Scientist: The starting design is a nanobody against a STAS/SEC14 domain-containing protein from Nonlabens. How does it sit?

Target: MIKLIAVENPEILAFKVIQELEKDDVDWLIERIAKREKRQDESVLLYVEFEDFGELTITRIWDHFKMLLNHIMELLATVKKIAVVTSNISLREKLSMEFKIVPKIAFNSFDLHEKDVAADWLVKEK

Starting nanobody: QVQLVESGGGLVQAGGSLRLSCAASGRTSSIDIMAWFRQAPGKEREFVAAVNREGDTLYADSVKGRFTISRDNAKNTVFLQMNSLKPEDTAVYYCAALIITERGRRYRATNYWGQGTQVTVSS

Backbone model:
């Protein structure tokens, strides 16, 4: 399950991943990002926060999250920066490796205690 | 403006190997990413592998350790070395090229697709 969340800065499109991430959640996420990019006529600043999960739950989430690779073309057209907020070091490492392919998208990851730092980083020019 | 031609598909026994090639022509100096996708009968097209100009790679988990993508920037050619092939790897394999440009406050991605090459893995 994934849901929209509110953050103070209106420039940021923010999501929270809860429990499991399924194919319908991935499709919905892609649609929401595309809708936001079209509405604002600007590439999206994306914030994704993960609930603090057990290791087995993270493995299931990661397996479904990789379905975003089937949408890599749409992501590249719509997203400028991505901040991921999670306490899971393995997830941060996996995501960092995957985003190396696209240096034009700025990617960074943050601990659950660094939510404000993540939001500040997203709105920085560089 | 960019044309992609795949080759190297065919019929192979399970456990065997194939090497796919994709040659790009046209305005190839602007290609940011070259990639392989595949589509099995009755299934959606799925990502297989990608490589950027710097040689960074990305693989679907289903092919990690078995498939290797590489790129010859001088020849504007991408390769997919497929080892330890399984019947579930049977699909039409498509080459893709991606050009990313900035226009104002937007990134624009333009993608080009090849015609596809059939890979069939028999048990």
């Amino acid at each position: 399950m994934i849901k929209l969340i509110a953050v103070e800065n209106p420039e940021i499109l923010a999501f929270k991943v809860i429990q499991e991430l399924e194919k319908d959640d991935v499709d919905w996420l892609i649609e929401r990002i595309a809708k936001r990019e079209k509405r604002q006529d600007e590439s999206v600043l994306l914030y994704v926060e993960f609930e603090d999960f057990g290791e087995l739950t993270i493995t299931r989430i990661w397996d479904h999250f990789k379905m975003l690779l089937n949408h890599i073309m749409e992501l590249l057209a719509t997203v400028k920066k991505i901040a991921v907020v999670t306490s899971n070091i393995s997830l941060r490492e996996k995501l960092s490796m995957e985003f190396k392919i696209v240096p034009k998208i700025a990617f960074n990851s943050f601990d659950l205690h660094e939510k404000d730092v993540a939001a500040d980083w997203l709105v920085k020019e560089k | 403006q960019v044309q992609l031609v795949e080759s190297g598909g065919g019929l192979v026994q399970a456990g065997g190997s194939l090497r796919l090639s994709c040659a790009a022509s046209g305005r190839t100096s602007s290609i940011d990413i070259m990639a392989w996708f595949r589509q099995a009968p009755g299934k959606e097209r799925e990502f297989v592998a990608a490589v950027n100009r710097e040689g960074d790679t990305l693989y679907a988990d289903s092919v990690k350790g078995r498939f290797t993508i590489s790129r010859d920037n001088a020849k504007n050619t991408v390769f997919l070395q497929m080892n330890s092939l399984k019947p579930e790897d049977t699909a039409v394999y498509y080459c893709a090229a991606l050009i990313i440009t900035e226009r104002g406050r937007r990134y624009r991605a333009t993608n080009y697709w090849g015609q596809g090459t059939q890979v069939t893995v028999s048990s």

Colleague: The structures and binding effects, however plausible, are computed rather than measured. Numbering runs sequentially along each chain, without an antibody scheme. The nanobody's framework F37 and F47 and CDR2 residues N52 and L58 cover a helical surface including the target's L69, M73 and I101. CDR3 runs from the target's M73 and L76 to loops carrying D41, E42, S43, K80 and K104. In CDR1, D32 forms a salt bridge with the target's K104.

Scientist: What does the first trial, L98I in CDR3, do?

Colleague: Predicted affinity stays about the same. Isoleucine rests against the target's M73 and L76 just as leucine does, so this hydrophobic patch seems to accept either shape. The starting design remains the parent, the best so far, on which each swap is made and judged.

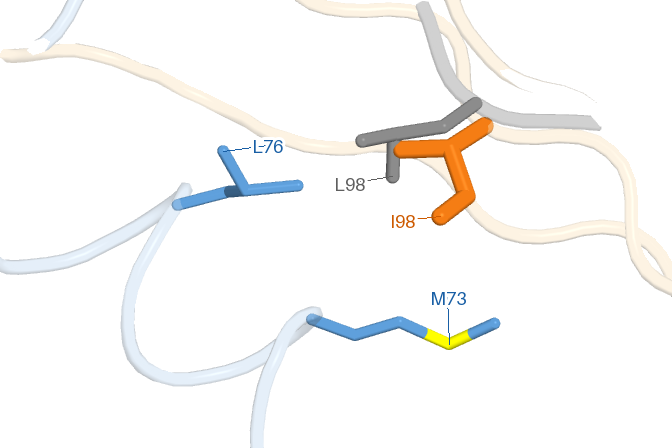
L98I beside the target's M73 and L76, with the old side chain gray, the new one orange and target residues blue. Each close-up shows one of several predicted models, with close polar atoms joined by dashes; the text goes by what most predictions agree on, which may be fewer bonds.

Scientist: What about D32S in CDR1?

Colleague: It is expected to make little difference. Serine gives up the salt bridge to the target's K104 and finds no lasting contact, which suggests that the charge pair contributes little.

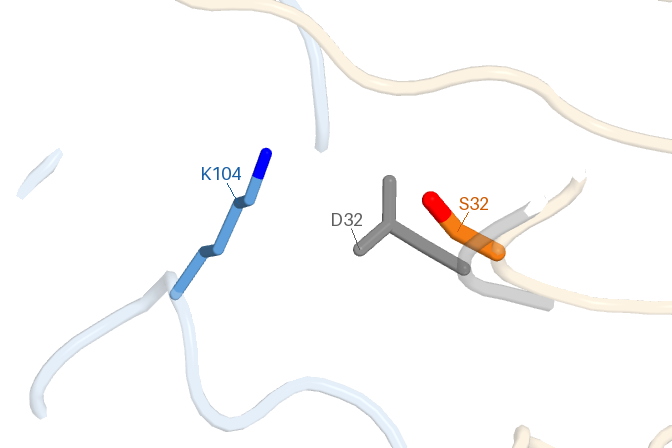
D32S with the target's K104.

Scientist: And Y107W in CDR3?

Colleague: There is no predicted gain or loss. Tyrosine lies against the target's K80 and K104 and makes hydrogen bonds involving S43 and the K104 backbone. Tryptophan keeps only the packing on K104, so tyrosine's other contacts appear dispensable.

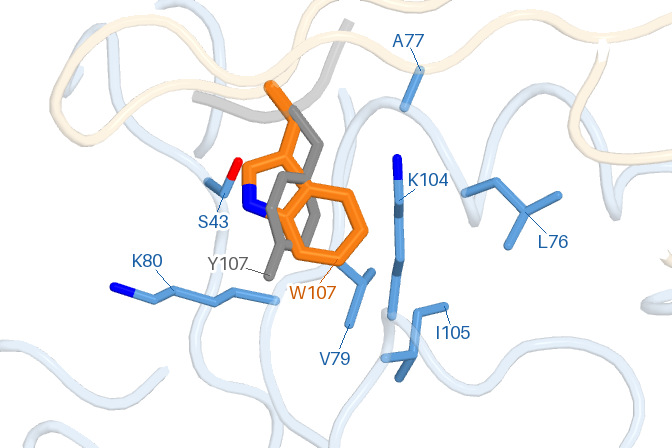
Y107W among the target's S43, V79, K80 and K104.

Scientist: How does D56G/L58F in CDR2 fare?

Colleague: The pair is expected to reduce affinity. In the parent, D56 only grazes the target's K100 and I101, while L58 nestles against L69, E98 and I101. The variant has no reliable placement, so I can't describe new contacts or separate the effects of the swaps.

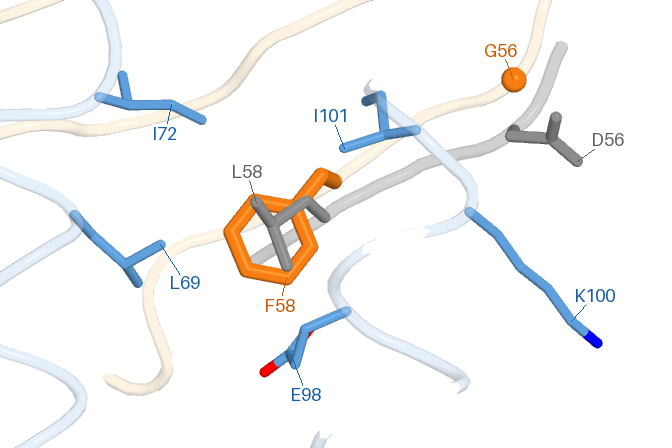
D56G/L58F with the target's L69, E98, K100 and I101.

Scientist: What happens with D56F alone?

Colleague: Predicted affinity holds level. The ring makes fuller contact with the target's K100 and I101 than aspartate does, but covering more surface here brings no evident benefit.

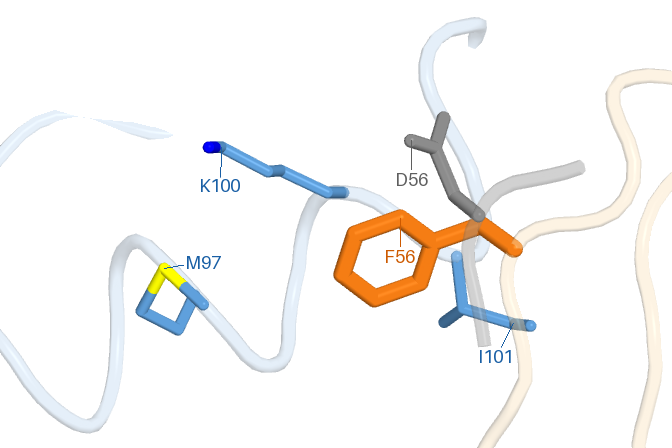
D56F near the target's K100 and I101.

Scientist: And N111D in CDR3?

Colleague: It is expected neither to help nor to hurt. Asparagine touches the target's M73, and aspartate loses that contact. A charge is an unlikely partner for methionine, but the original contact seems to matter little.

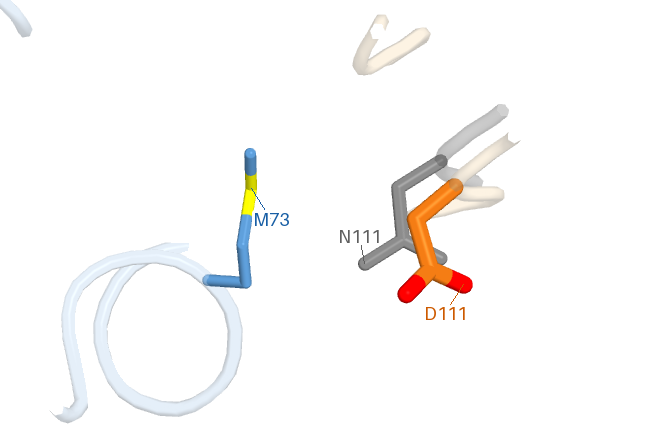
N111D with the target's M73.

Scientist: What does L98F do?

Colleague: It leaves predicted affinity essentially unchanged. Phenylalanine keeps the target's M73 but loses L76, and the nanobody's F37 also comes away from M73. The position tolerates a larger hydrophobic group without profiting from it.

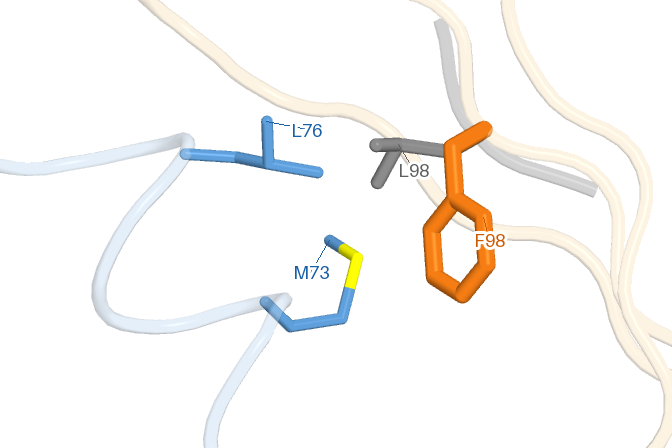
L98F beside the target's M73 and L76.

Scientist: How about D32E/T57S, in CDR1 and CDR2?

Colleague: Together they are expected to be neutral. Glutamate leans on the target's K104 without aspartate's salt bridge, and serine, like threonine, only skims the target's I101.

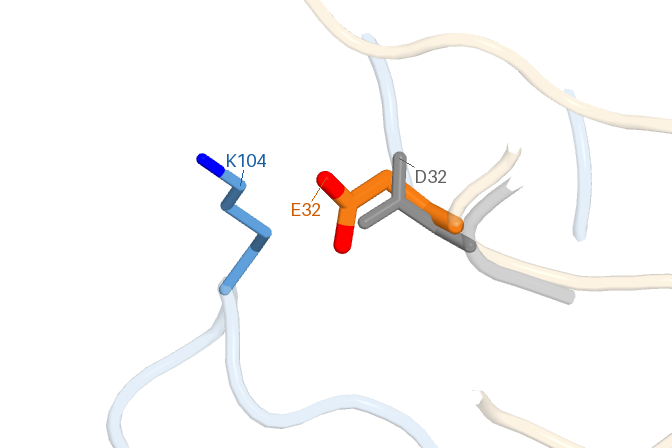
The D32E swap with the target's K104.

Scientist: And D56V?

Colleague: No real change in affinity is predicted. Valine settles against the target's K100 and I101, and the nanobody's F47 picks up I72. As with phenylalanine, hydrophobic contact at position 56 isn't enough to displace the parent.

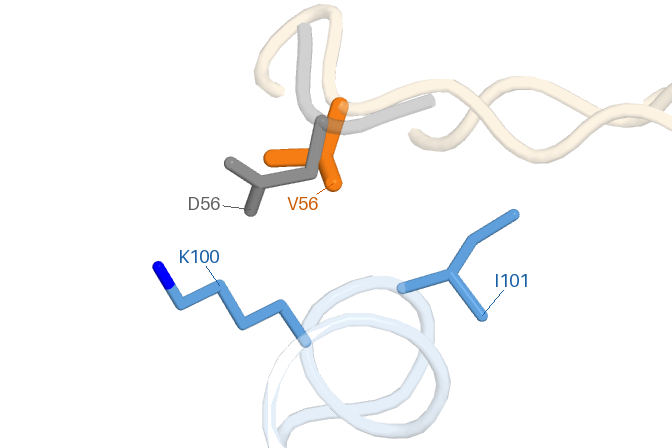
D56V against the target's K100 and I101.

Scientist: What does L58H do?

Colleague: It is expected to enhance affinity, and this variant becomes the parent. Histidine keeps leucine's packing on the target's L69 and I101, lets go of E98, and hydrogen bonds to both the side chain and backbone of N70. A ring that packs and also carries polar atoms plausibly suits this mixed surface. Its neighbours adjust too: the nanobody's F47 trades the target's L69 and a bond to N70 for I72, which the nanobody's I33 also reaches.

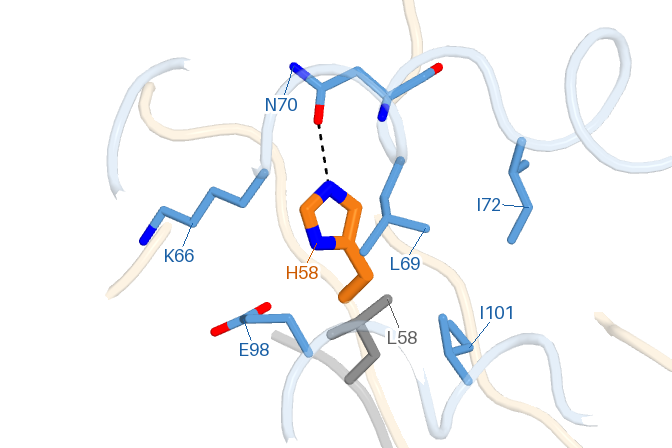
L58H among the target's L69, N70, E98 and I101.

Scientist: What about D32E alone on this parent?

Colleague: Predicted affinity is much the same. The salt bridge to the target's K104 again gives way to simple packing. The nanobody's N111 and W113 also leave the target's M73, without apparent cost.

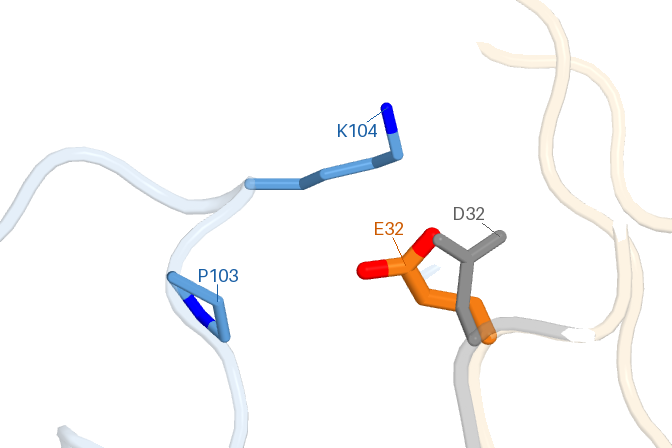
D32E near the target's P103 and K104.

Scientist: And Y107N?

Colleague: That is a predicted gain, so it joins L58H in the parent. Asparagine retains the hydrogen bonds to the target's S43 and the K104 backbone, and replaces the ring's packing with bonds to K80 and the V79 backbone. A small amide can both donate and accept hydrogen bonds, which may suit these loops better than tyrosine or tryptophan does. Nearby, the nanobody's E102 comes against the target's K104.

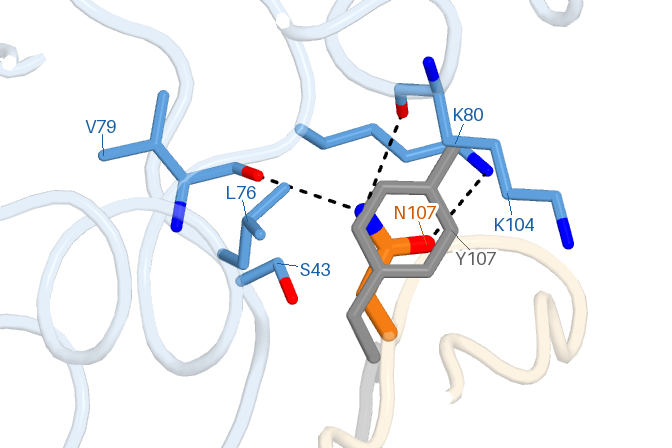
Y107N among the target's S43, V79, K80 and K104.

Scientist: How does A50S/D56F in CDR2 turn out?

Colleague: Predicted affinity decreases sharply. In the parent, A50 lies at the fringe of the target's I72 and I101, and D56 now rests on K100 and I101. The variant has no dependable pose, so contacts can't explain the loss. D56F alone is neutral on the starting design, which casts suspicion on a polar serine near hydrophobic residues, but the parent differs and A50S is never tried alone.

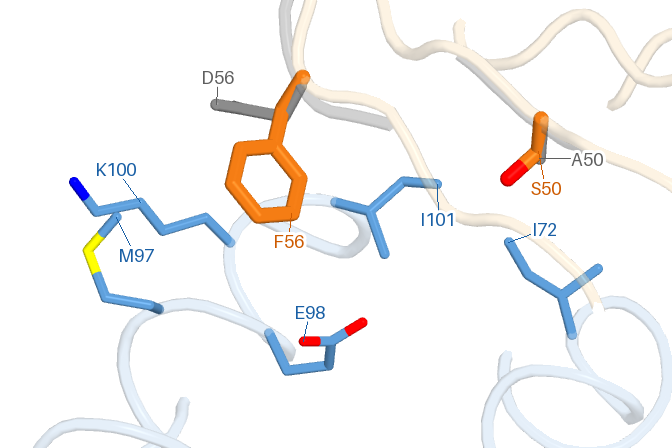
A50S/D56F laid onto the parent's pose, with the target's I72, K100 and I101.

Scientist: What about D32Y/L98I?

Colleague: The pair is expected to help, and both swaps are carried forward. Aspartate at 32 meets only the target's K104, whereas tyrosine spreads across L76, V102, P103 and K104 and hydrogen bonds to the K104 backbone. Isoleucine at 98 touches the target's M73 and L76, where this parent's leucine reaches only M73. Tyrosine's broader footprint is an attractive explanation, given that L98I is neutral on the starting design, but no variant isolates D32Y.

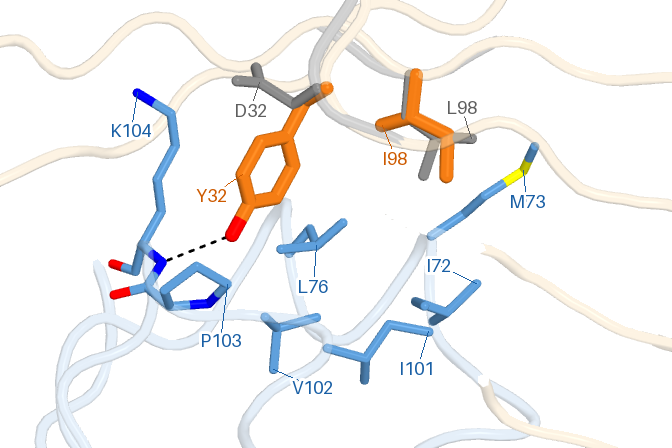
D32Y/L98I with the target's M73, L76, V102, P103 and K104.

Scientist: And D56E/R106I, in CDR2 and CDR3?

Colleague: It brings a large predicted loss. The parent's D56 sits against the target's K100 and I101, while R106 holds D41 through a salt bridge and a hydrogen bond to its backbone. Neither replacement keeps a stable contact, and the nanobody's F47 leaves the target's I72. Removing a positive charge from an acidic loop could be costly, though either swap may contribute.

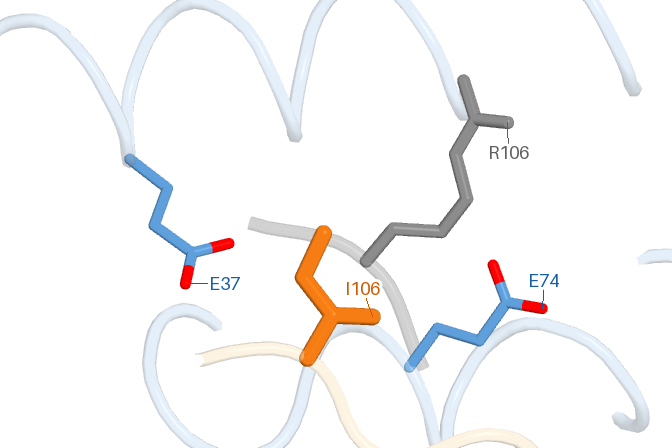
R106I, with the old binder laid onto the new pose and the target's E37 and E74 drawn.

Scientist: What does I100G in CDR3 do?

Colleague: It is expected to hurt badly. Isoleucine packs against the target's L76 and K104, and with glycine the nanobody has no trustworthy placement. Glycine removes that hydrophobic side chain and may also loosen CDR3.

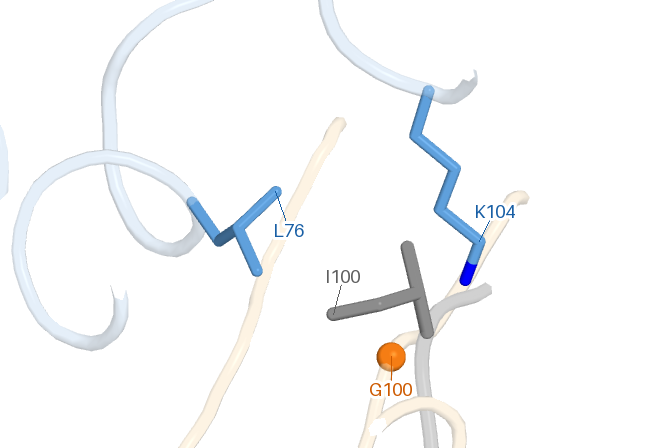
I100G with the target's L76 and K104.

Scientist: And I100E?

Colleague: Predicted affinity decreases steeply. Glutamate stays against the target's K104 and forms a salt bridge with it, but loses L76, while the nanobody's A109 loses the target's A77. Taken with glycine, this suggests that position 100 needs hydrophobic bulk against the target's L76, and a charge pair is no substitute.

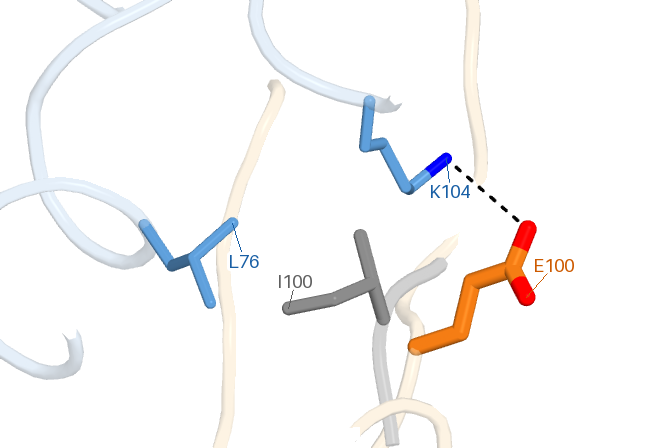
I100E with the target's L76 and K104.

Scientist: What happens with H58F?

Colleague: It is expected to reduce affinity, so histidine stays. Phenylalanine packs more widely, on the target's L69, N70, E98 and I101, and the nanobody's D61 gains a salt bridge to the target's K66. But this ring cannot make histidine's hydrogen bonds to N70. Leucine lacks them too, so they probably account for histidine's advantage.

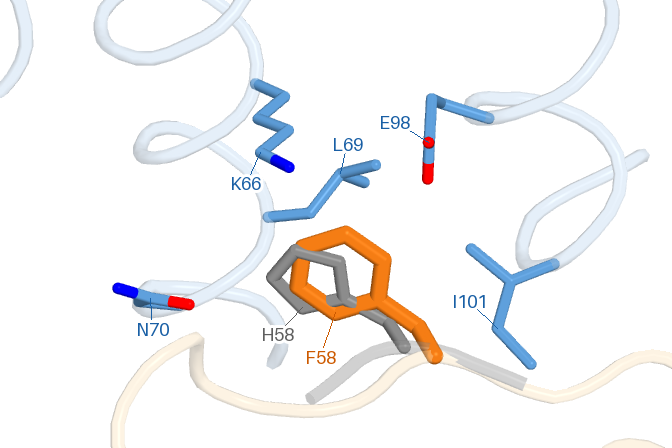
H58F among the target's K66, L69, N70, E98 and I101.

Scientist: Which design is best overall?

Colleague: The one carrying D32Y/L58H/L98I/Y107N. Its predicted affinity is far higher than the starting design's, and its interface is modelled with confidence.

Final nanobody: QVQLVESGGGLVQAGGSLRLSCAASGRTSSIYIMAWFRQAPGKEREFVAAVNREGDTHYADSVKGRFTISRDNAKNTVFLQMNSLKPEDTAVYYCAAIIITERGRRNRATNYWGQGTQVTVSS

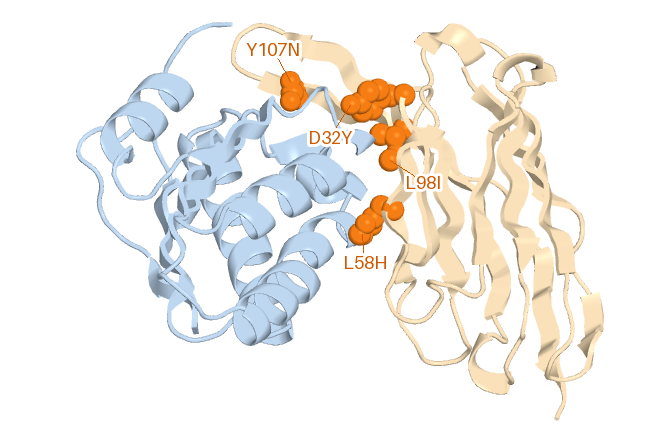
The final complex, with the target pale blue, the nanobody pale orange and side chains that differ from the start as orange spheres.

Scientist: So what does this target want from a binder?

Colleague: The predictions favor hydrophobic cover over the target's I72, M73 and L76, with polar partners around it. On the nanobody, I33, F37, F47, I98 and I100 supply that cover, and position 100 is sensitive where 98 is forgiving. Position 58 does best with histidine, which packs on the target's L69 and hydrogen bonds to N70. Position 107 does best with a small amide, although only its backbone bond to the target's S43 persists in the final model. Tyrosine at 32, spanning the target's L76 and V102 to K104, is favored in combination with I98. The nanobody's R105 and R106 face the target's acidic E42 and D41 and look worth keeping, though neither is tested alone.

The predictions argue against glycine or glutamate at nanobody position 100, phenylalanine at 58, and the pairs D56G/L58F, A50S/D56F and D56E/R106I. They offer no reward for hydrophobic swaps at 56 alone, or for trading hydrophobic packing for a salt bridge to the target's K104.